User: What chemical problem does this site pose? The target is a cytoplasmic protein from an unclassified Chloroflexota bacterium, possibly a single domain, and the design is a 63-residue helical minibinder.

Target: MSLGVCTIQLRLPENHSLKDKRKVLKSVIARVRNKYNVAIAELDDQDLWQLATLGVACLSNDAQQVDKVLSKVVDFIAESRLDAEILDYHIEIMPFP

Starting binder: DVIEVLLEIAEKILEEYEEGDKDSVKEKLKKNKKIIAVALSLLYQRSGPEYREIIEKVLKKIQ

This is the structural model for those sequences.
Amino acid sequence: MSLGVCTIQLRLPENHSLKDKRKVLKSVIARVRNKYNVAIAELDDQDLWQLATLGVACLSNDAQQVDKVLSKVVDFIAESRLDAEILDYHIEIMPFP
Amino acid sequence: DVIEVLLEIAEKILEEYEEGDKDSVKEKLKKNKKIIAVALSLLYQRSGPEYREIIEKVLKKIQ
Repeated sequence: MSLGVCTIQLRLPENHSLKDKRKVLKSVIARVRNKYNVAIAELDDQDLWQLATLGVACLSNDAQQVDKVLSKVVDFIAESRLDAEILDYHIEIMPFP
Repeated sequence: DVIEVLLEIAEKILEEYEEGDKDSVKEKLKKNKKIIAVALSLLYQRSGPEYREIIEKVLKKIQ
């Protein structure tokens, strides 16, 4: 089994409040959960309304599948029309156990 | 389900640690500290207070 995680730094340029940030992130998270069998949540930084960090985790018996799924999640978010821009992301995968 | 996957990961880490090859598990956790920290943070954000104590126990074992 392999465990993979991805951290995704987002810019939310159209946000003017923490309420707007919450709405956009809730939509992104819901869409990802609906399409992919992954864990996803906002990890930190609730006072910065134009920036967010999402964490994503995936488990599979094939490390290439884990990488593929995490890469697809990144592409899905990047191609969405949710007023969110990816600034950076990092994927890490480990054997498990 | 997302929560089930995260719980399975945490349970398998704890099971492997307790079954006797503690040095191998500790070395693997140290080498992958960042990835494990992210995974446990996801579980922490998505779980109730009872699971948070379990997550903290796992984090202490990797230090």

Expert: The site consists mostly of β-strands, with hydrophobic side chains among charged ones. A binder must fit its helices against them and displace water without burying polar groups that lack partners. All structures and outcomes here are computed predictions, plausible but untested by measurement.

User: Is p.Ile9Trp with p.Lys61Tyr in the binder neutral for binding?

Expert: No, it is predicted to be highly beneficial, and this candidate becomes the parent sequence. In helix 1, Trp9 meets target Phe96 as isoleucine does, perhaps covering it better with its broad ring. Binder Leu6 also gains contact with that phenylalanine, and binder Val2 with target Leu59. Position 61 in helix 4 makes no lasting contact either way, so tryptophan is the likelier cause, though the changes are not separated.

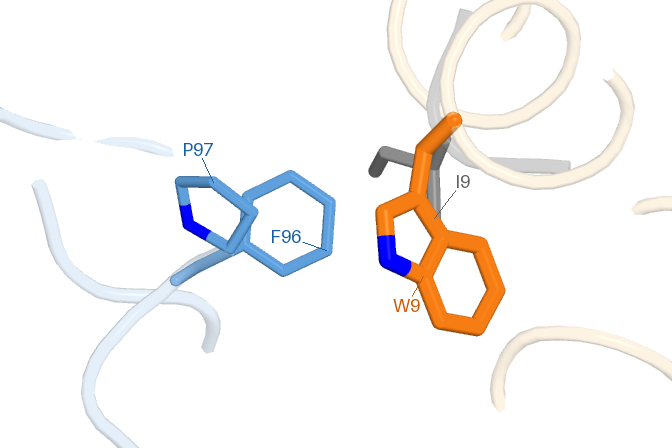
p.Ile9Trp near target Phe96 and Pro97, with the old binder overlaid on the new pose, the old side chain gray, the new orange and target residues blue. Dashes in these pictures mark polar contacts in a single prediction; the text counts only contacts that most of the models share.

User: If we make p.Val2Ser, p.Ile3Tyr and p.Leu42Tyr, do we lose affinity?

Expert: Yes, predicted affinity falls sharply, so the parent stays. Its Val2 and Ile3 sit on target Ala39, while Leu42 in helix 3 covers a patch including target Gly55, Val56 and Ala57. The candidate cannot be placed reliably. The tyrosines may crowd the surface while serine gives up hydrophobic contact.

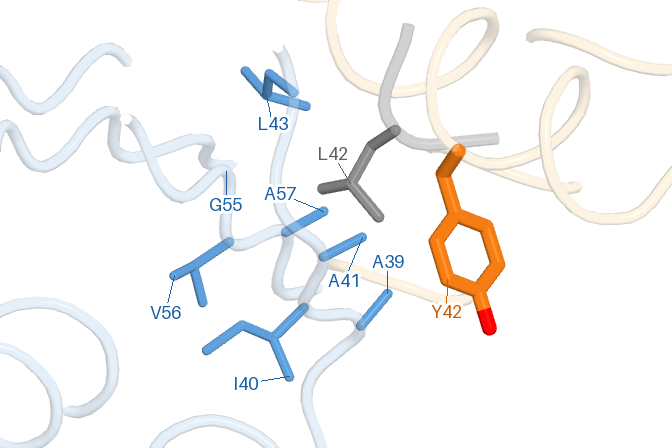
p.Leu42Tyr overlaid on the parent's pose, near target Gly55, Val56 and Ala57.

User: Predict the effect of p.Val2Ala with p.Leu6Met on complex formation.

Expert: It is predicted to be strongly disfavoured, and neither change is kept. Ala2 retains target Val38 and Ala39 but loses Ala57 and Leu59. Met6 leaves target Leu3 and Phe96 for Ala57. Binder Ile3 and Arg46 also lose contacts, suggesting that the disturbance spreads.

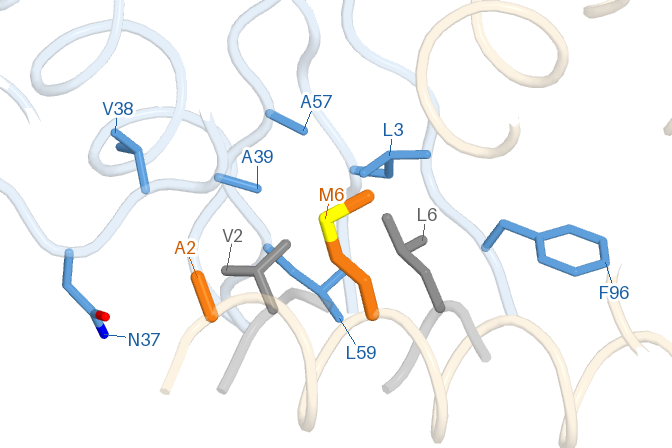
p.Val2Ala and p.Leu6Met near target Ala39, Ala57, Leu59 and Phe96.

User: Is p.Ala39Phe a neutral change?

Expert: No, it is predicted to be very detrimental and is dropped. Binder Ala39 in helix 3 only grazes target Leu3 and Val5, and with phenylalanine no convincing complex emerges. There is probably too little room for a ring.

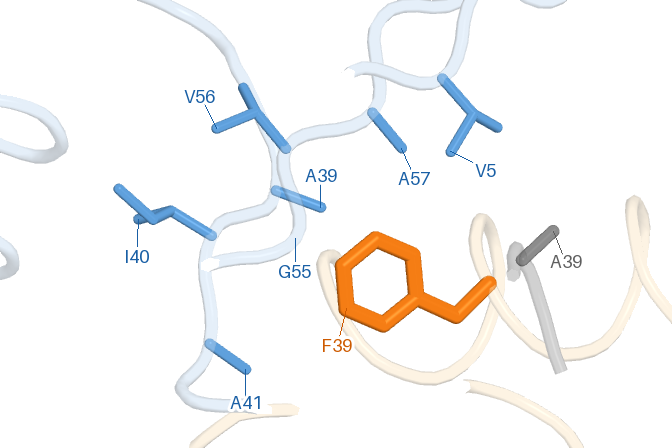
Binder p.Ala39Phe near target Val5, Ala39 and Ala57.

User: Do p.Trp9Tyr, p.Lys28Arg and p.Val38Pro cost affinity?

Expert: Yes, modelled affinity drops steeply, and the parent stands. Its Trp9 contacts target Phe96 and its Val38 target Val5 and Thr7, while Lys28 in helix 2 has no steady partner. The candidate's placement is uncertain. Proline, lacking a backbone amide hydrogen, may disrupt helix 3, but the other changes could contribute.

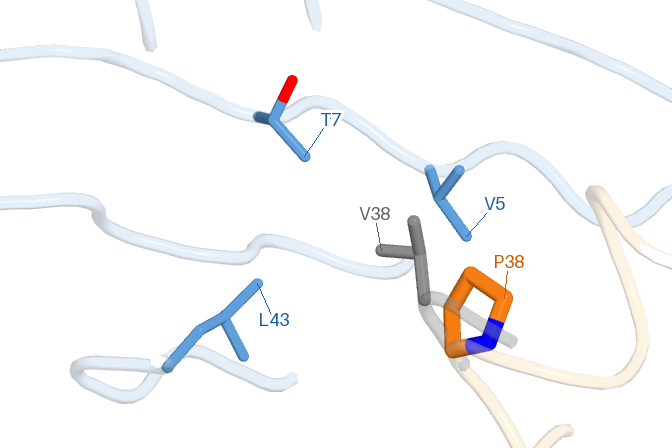
p.Val38Pro overlaid on the parent's pose, near target Val5, Thr7 and Leu43.

User: What happens to complex formation with p.Val2Leu and p.Ile35Glu?

Expert: It is predicted to be heavily disfavoured, so both are discarded. Binder Ile35 in helix 3 lies against target Val5, Glu92, Ile93 and Met94. Glutamate there could be repelled by target Glu92, and leucine could overfill binder Val2's niche. Without a dependable pose, both remain conjecture.

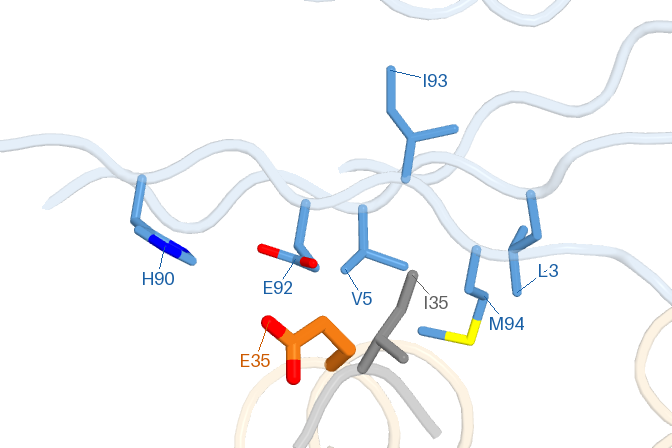
p.Ile35Glu near target Val5, Glu92 and Met94.

User: Is p.Leu42Ile neutral as far as binding goes?

Expert: No, it is predicted to be beneficial, and it enters the parent sequence. Ile42 keeps target Ala39, Gly55, Val56 and Ala57 while giving up Ile40 and Leu43. Contacts alone do not explain the gain; branching nearer the backbone may suit this patch of mostly small residues.

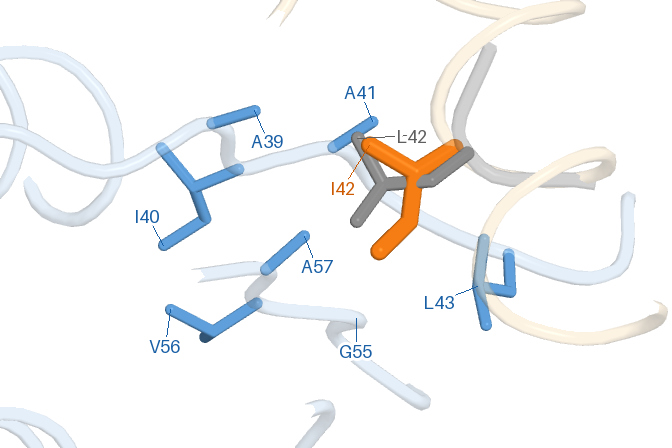
p.Leu42Ile near target Ala39, Gly55, Val56 and Ala57.

User: If we make p.Ile3Asn, p.Ala39Arg and p.Ile42Thr, does affinity fall?

Expert: Yes, a large loss is expected, and the parent is retained. No trustworthy bound arrangement appears. Asn3 and Thr42 put polar groups where isoleucines meet target Ala39, and Arg39 brings bulk and charge toward target Leu3 and Val5. Any of these could be responsible.

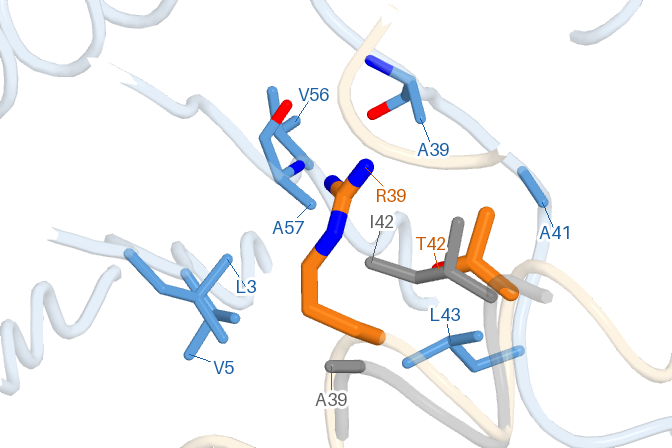
p.Ile42Thr and p.Ala39Arg overlaid on the parent's pose, near target Leu3, Val5 and Ala57.

User: Predict how p.Trp9Met with p.Lys12Thr affects complex formation.

Expert: It is predicted to be disfavoured, so neither is carried forward. Met9 still touches target Phe96, but binder Val5 replaces Leu6 against that ring. Position 12 in helix 1 has no stable contact before or after. Flexible methionine may support this cluster less well than tryptophan.

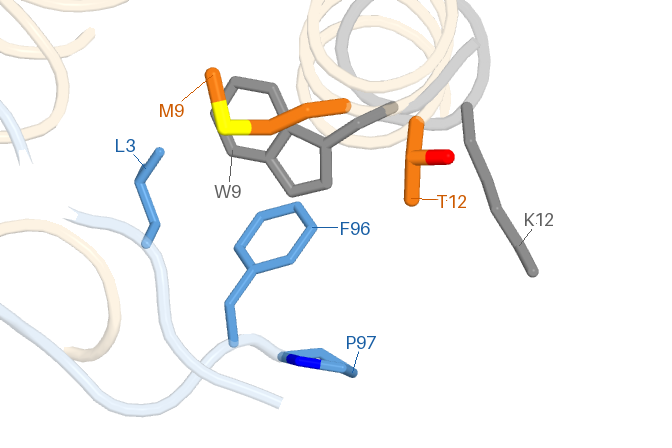
p.Trp9Met and p.Lys12Thr with target Leu3, Phe96 and Pro97.

User: Is p.Gln45Ala neutral?

Expert: Yes, it is modelled as about neutral, leaving the parent unchanged. Gln45 in helix 3 rests on target Ala41, whereas alanine just brushes target Ala41 and Glu42. The glutamine's contact seems to contribute little.

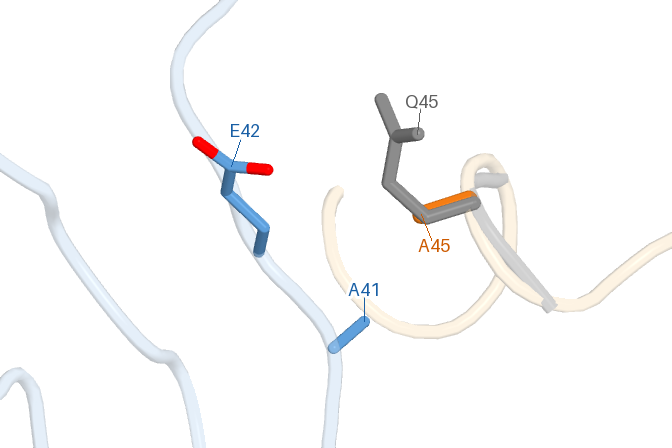
p.Gln45Ala near target Ala41 and Glu42.

User: Do we lose affinity with p.Ile42Val?

Expert: No, predicted affinity is kept, though the parent retains isoleucine. Val42 holds target Ala39 and Gly55 and trades Val56 and Ala57 for Ile40, while binder Val2 loses target Val38. Valine is also hydrophobic and β-branched, which may be what matters here.

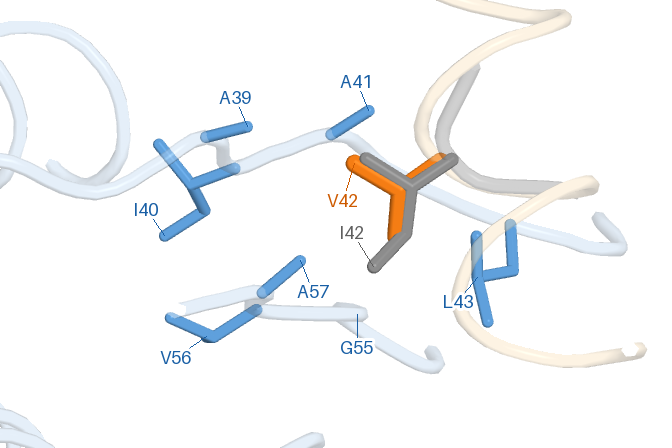
p.Ile42Val near target Ala39, Ile40 and Gly55.

User: What does p.Gln45Lys do to complex formation?

Expert: It is predicted to leave it essentially unaffected and is not adopted. Lys45 keeps the contact with target Ala41 and adds a salt bridge to target Asp44. The cost of taking water from both charges may offset their attraction.

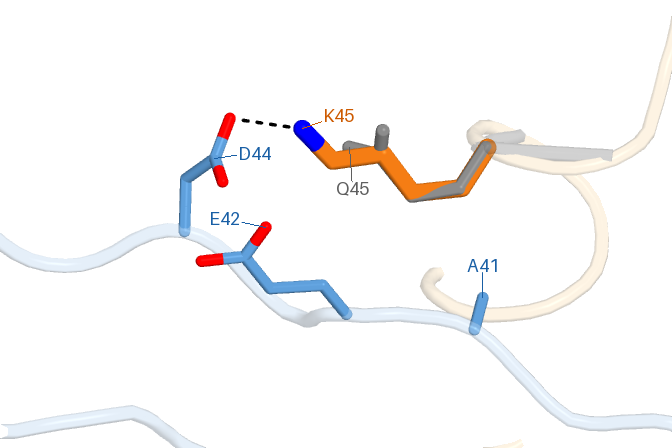
p.Gln45Lys near target Ala41, Glu42 and Asp44.

User: Is p.Ile35Ala neutral for binding?

Expert: Yes, it is computed to be roughly neutral, and Ile35 stays. Alanine keeps target Glu92 and Met94 but loses Val5 and Ile93. New contacts may compensate: binder Trp9 reaches target Pro97, and binder Ile36 settles on target Met94.

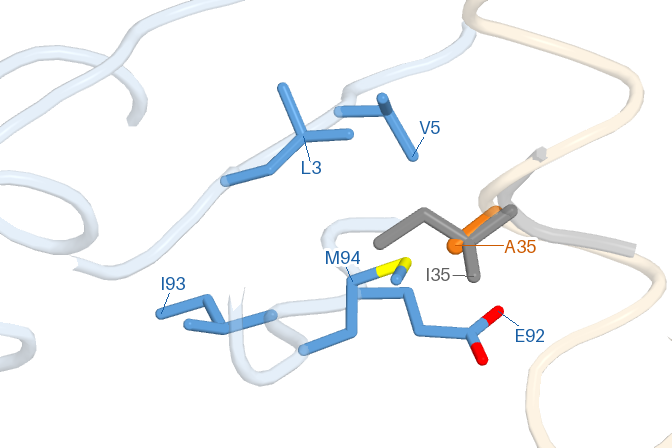
p.Ile35Ala near target Val5, Glu92, Ile93 and Met94.

User: If we make p.Glu15Asp, p.Ile36Leu and p.Val38Thr, do we lose affinity?

Expert: No, we are predicted to gain it, and this candidate becomes the parent sequence. In helix 3, Ile36 only skims target Met94, whereas Leu36 lies against both Met94 and Phe96. Thr38 keeps target Val5 but loses Thr7, and position 15 in helix 1 has no persistent contact in either form. Leucine's fuller hydrophobic packing is a plausible cause, but no change is isolated.

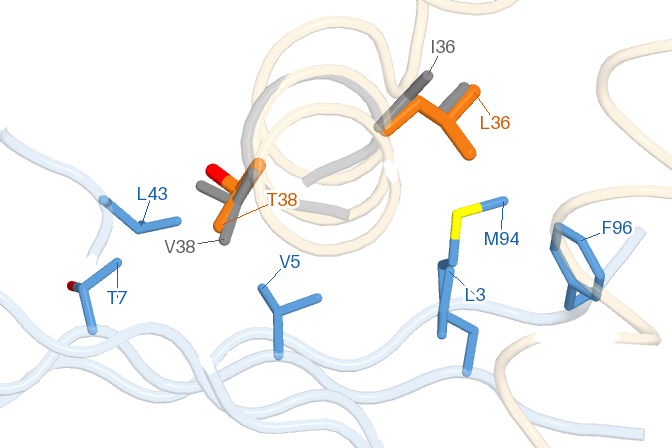
p.Val38Thr and p.Ile36Leu near target Val5, Thr7, Met94 and Phe96.

User: Predict the outcome of p.Trp9Met with p.Lys34Arg.

Expert: Complex formation is predicted to be disfavoured, so the parent stands. In helix 3, Lys34 hardly reaches target Glu92, while Arg34 forms a salt bridge with it and touches target His90. Met9 keeps target Phe96, but binder Val5 again replaces Leu6 there, suggesting the same weakness as before.

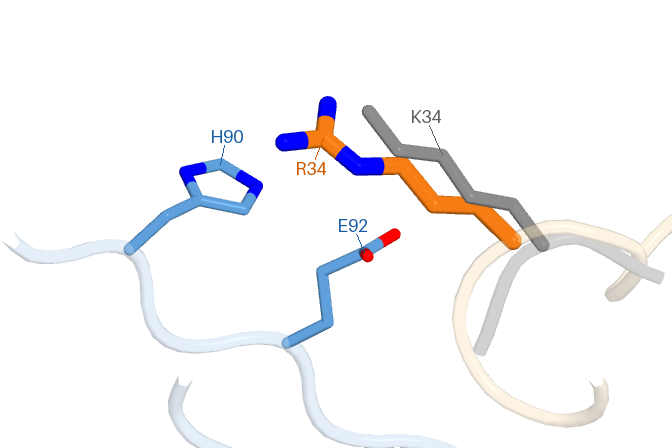
p.Lys34Arg near target His90 and Glu92.

User: Is p.Ile35Leu with p.Gln45His neutral for binding?

Expert: Yes, it is predicted to be about neutral, and the parent is unchanged. Leu35 keeps all of isoleucine's partners and adds target Leu3, while His45 keeps target Ala41 and adds Leu43. The extra contacts bring no evident gain, consistent with the tolerance both positions show for alanine.

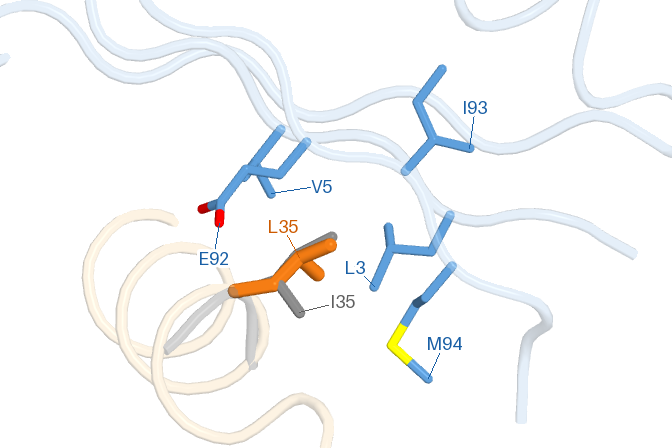
p.Ile35Leu near target Leu3, Val5, Glu92, Ile93 and Met94.

User: If we make p.Lys34Arg on its own, do we lose affinity?

Expert: No, predicted affinity is about the same, and the change is not kept. Arg34 again turns a glancing contact with target Glu92 into a salt bridge, without evident benefit. This points to p.Trp9Met as the cause of the loss when the two are paired.

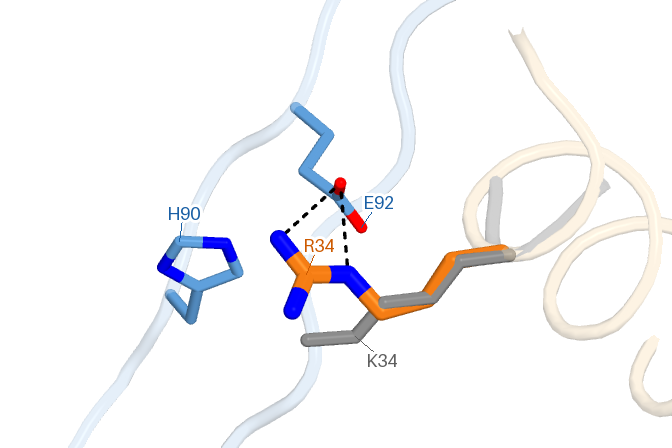
p.Lys34Arg alone, near target His90 and Glu92.

User: Which design is best overall, and what does this target want from a binder?

Expert: The best carries p.Ile9Trp, p.Glu15Asp, p.Ile36Leu, p.Val38Thr, p.Leu42Ile and p.Lys61Tyr. It is predicted to bind far better than the starting design, with a confidently modelled interface.

Final binder: DVIEVLLEWAEKILDEYEEGDKDSVKEKLKKNKKILATALSILYQRSGPEYREIIEKVLKYIQ

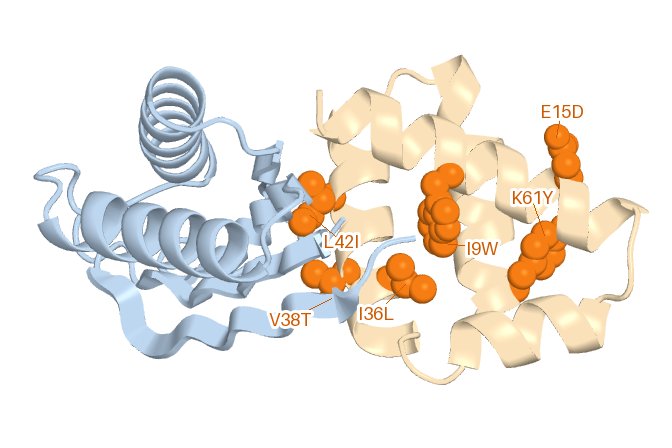
The whole final complex, with the target pale blue, the binder pale orange and side chains that differ from the start as orange spheres.

The predictions favour a closely fitted hydrophobic face on helices 1 and 3. Binder Trp9, Leu6 and Leu36 gather around target Phe96, with tryptophan preferred to methionine at 9. Position 42 does best with isoleucine or valine against target Ala39 and Gly55. Binder Val2 and Ile3 appear worth keeping, and binder position 39 is best left small. Position 35 accepts nonpolar side chains from alanine to leucine, 38 accommodates valine or threonine, and 45 is permissive. Added salt bridges at 34 or 45 bring no predicted gain.

The predictions argue against bulk at 39. Tyrosine or threonine at 42, glutamate at 35, proline at 38 and the replacements tried at 2, 3 and 6 also look risky, though each appears only alongside other changes.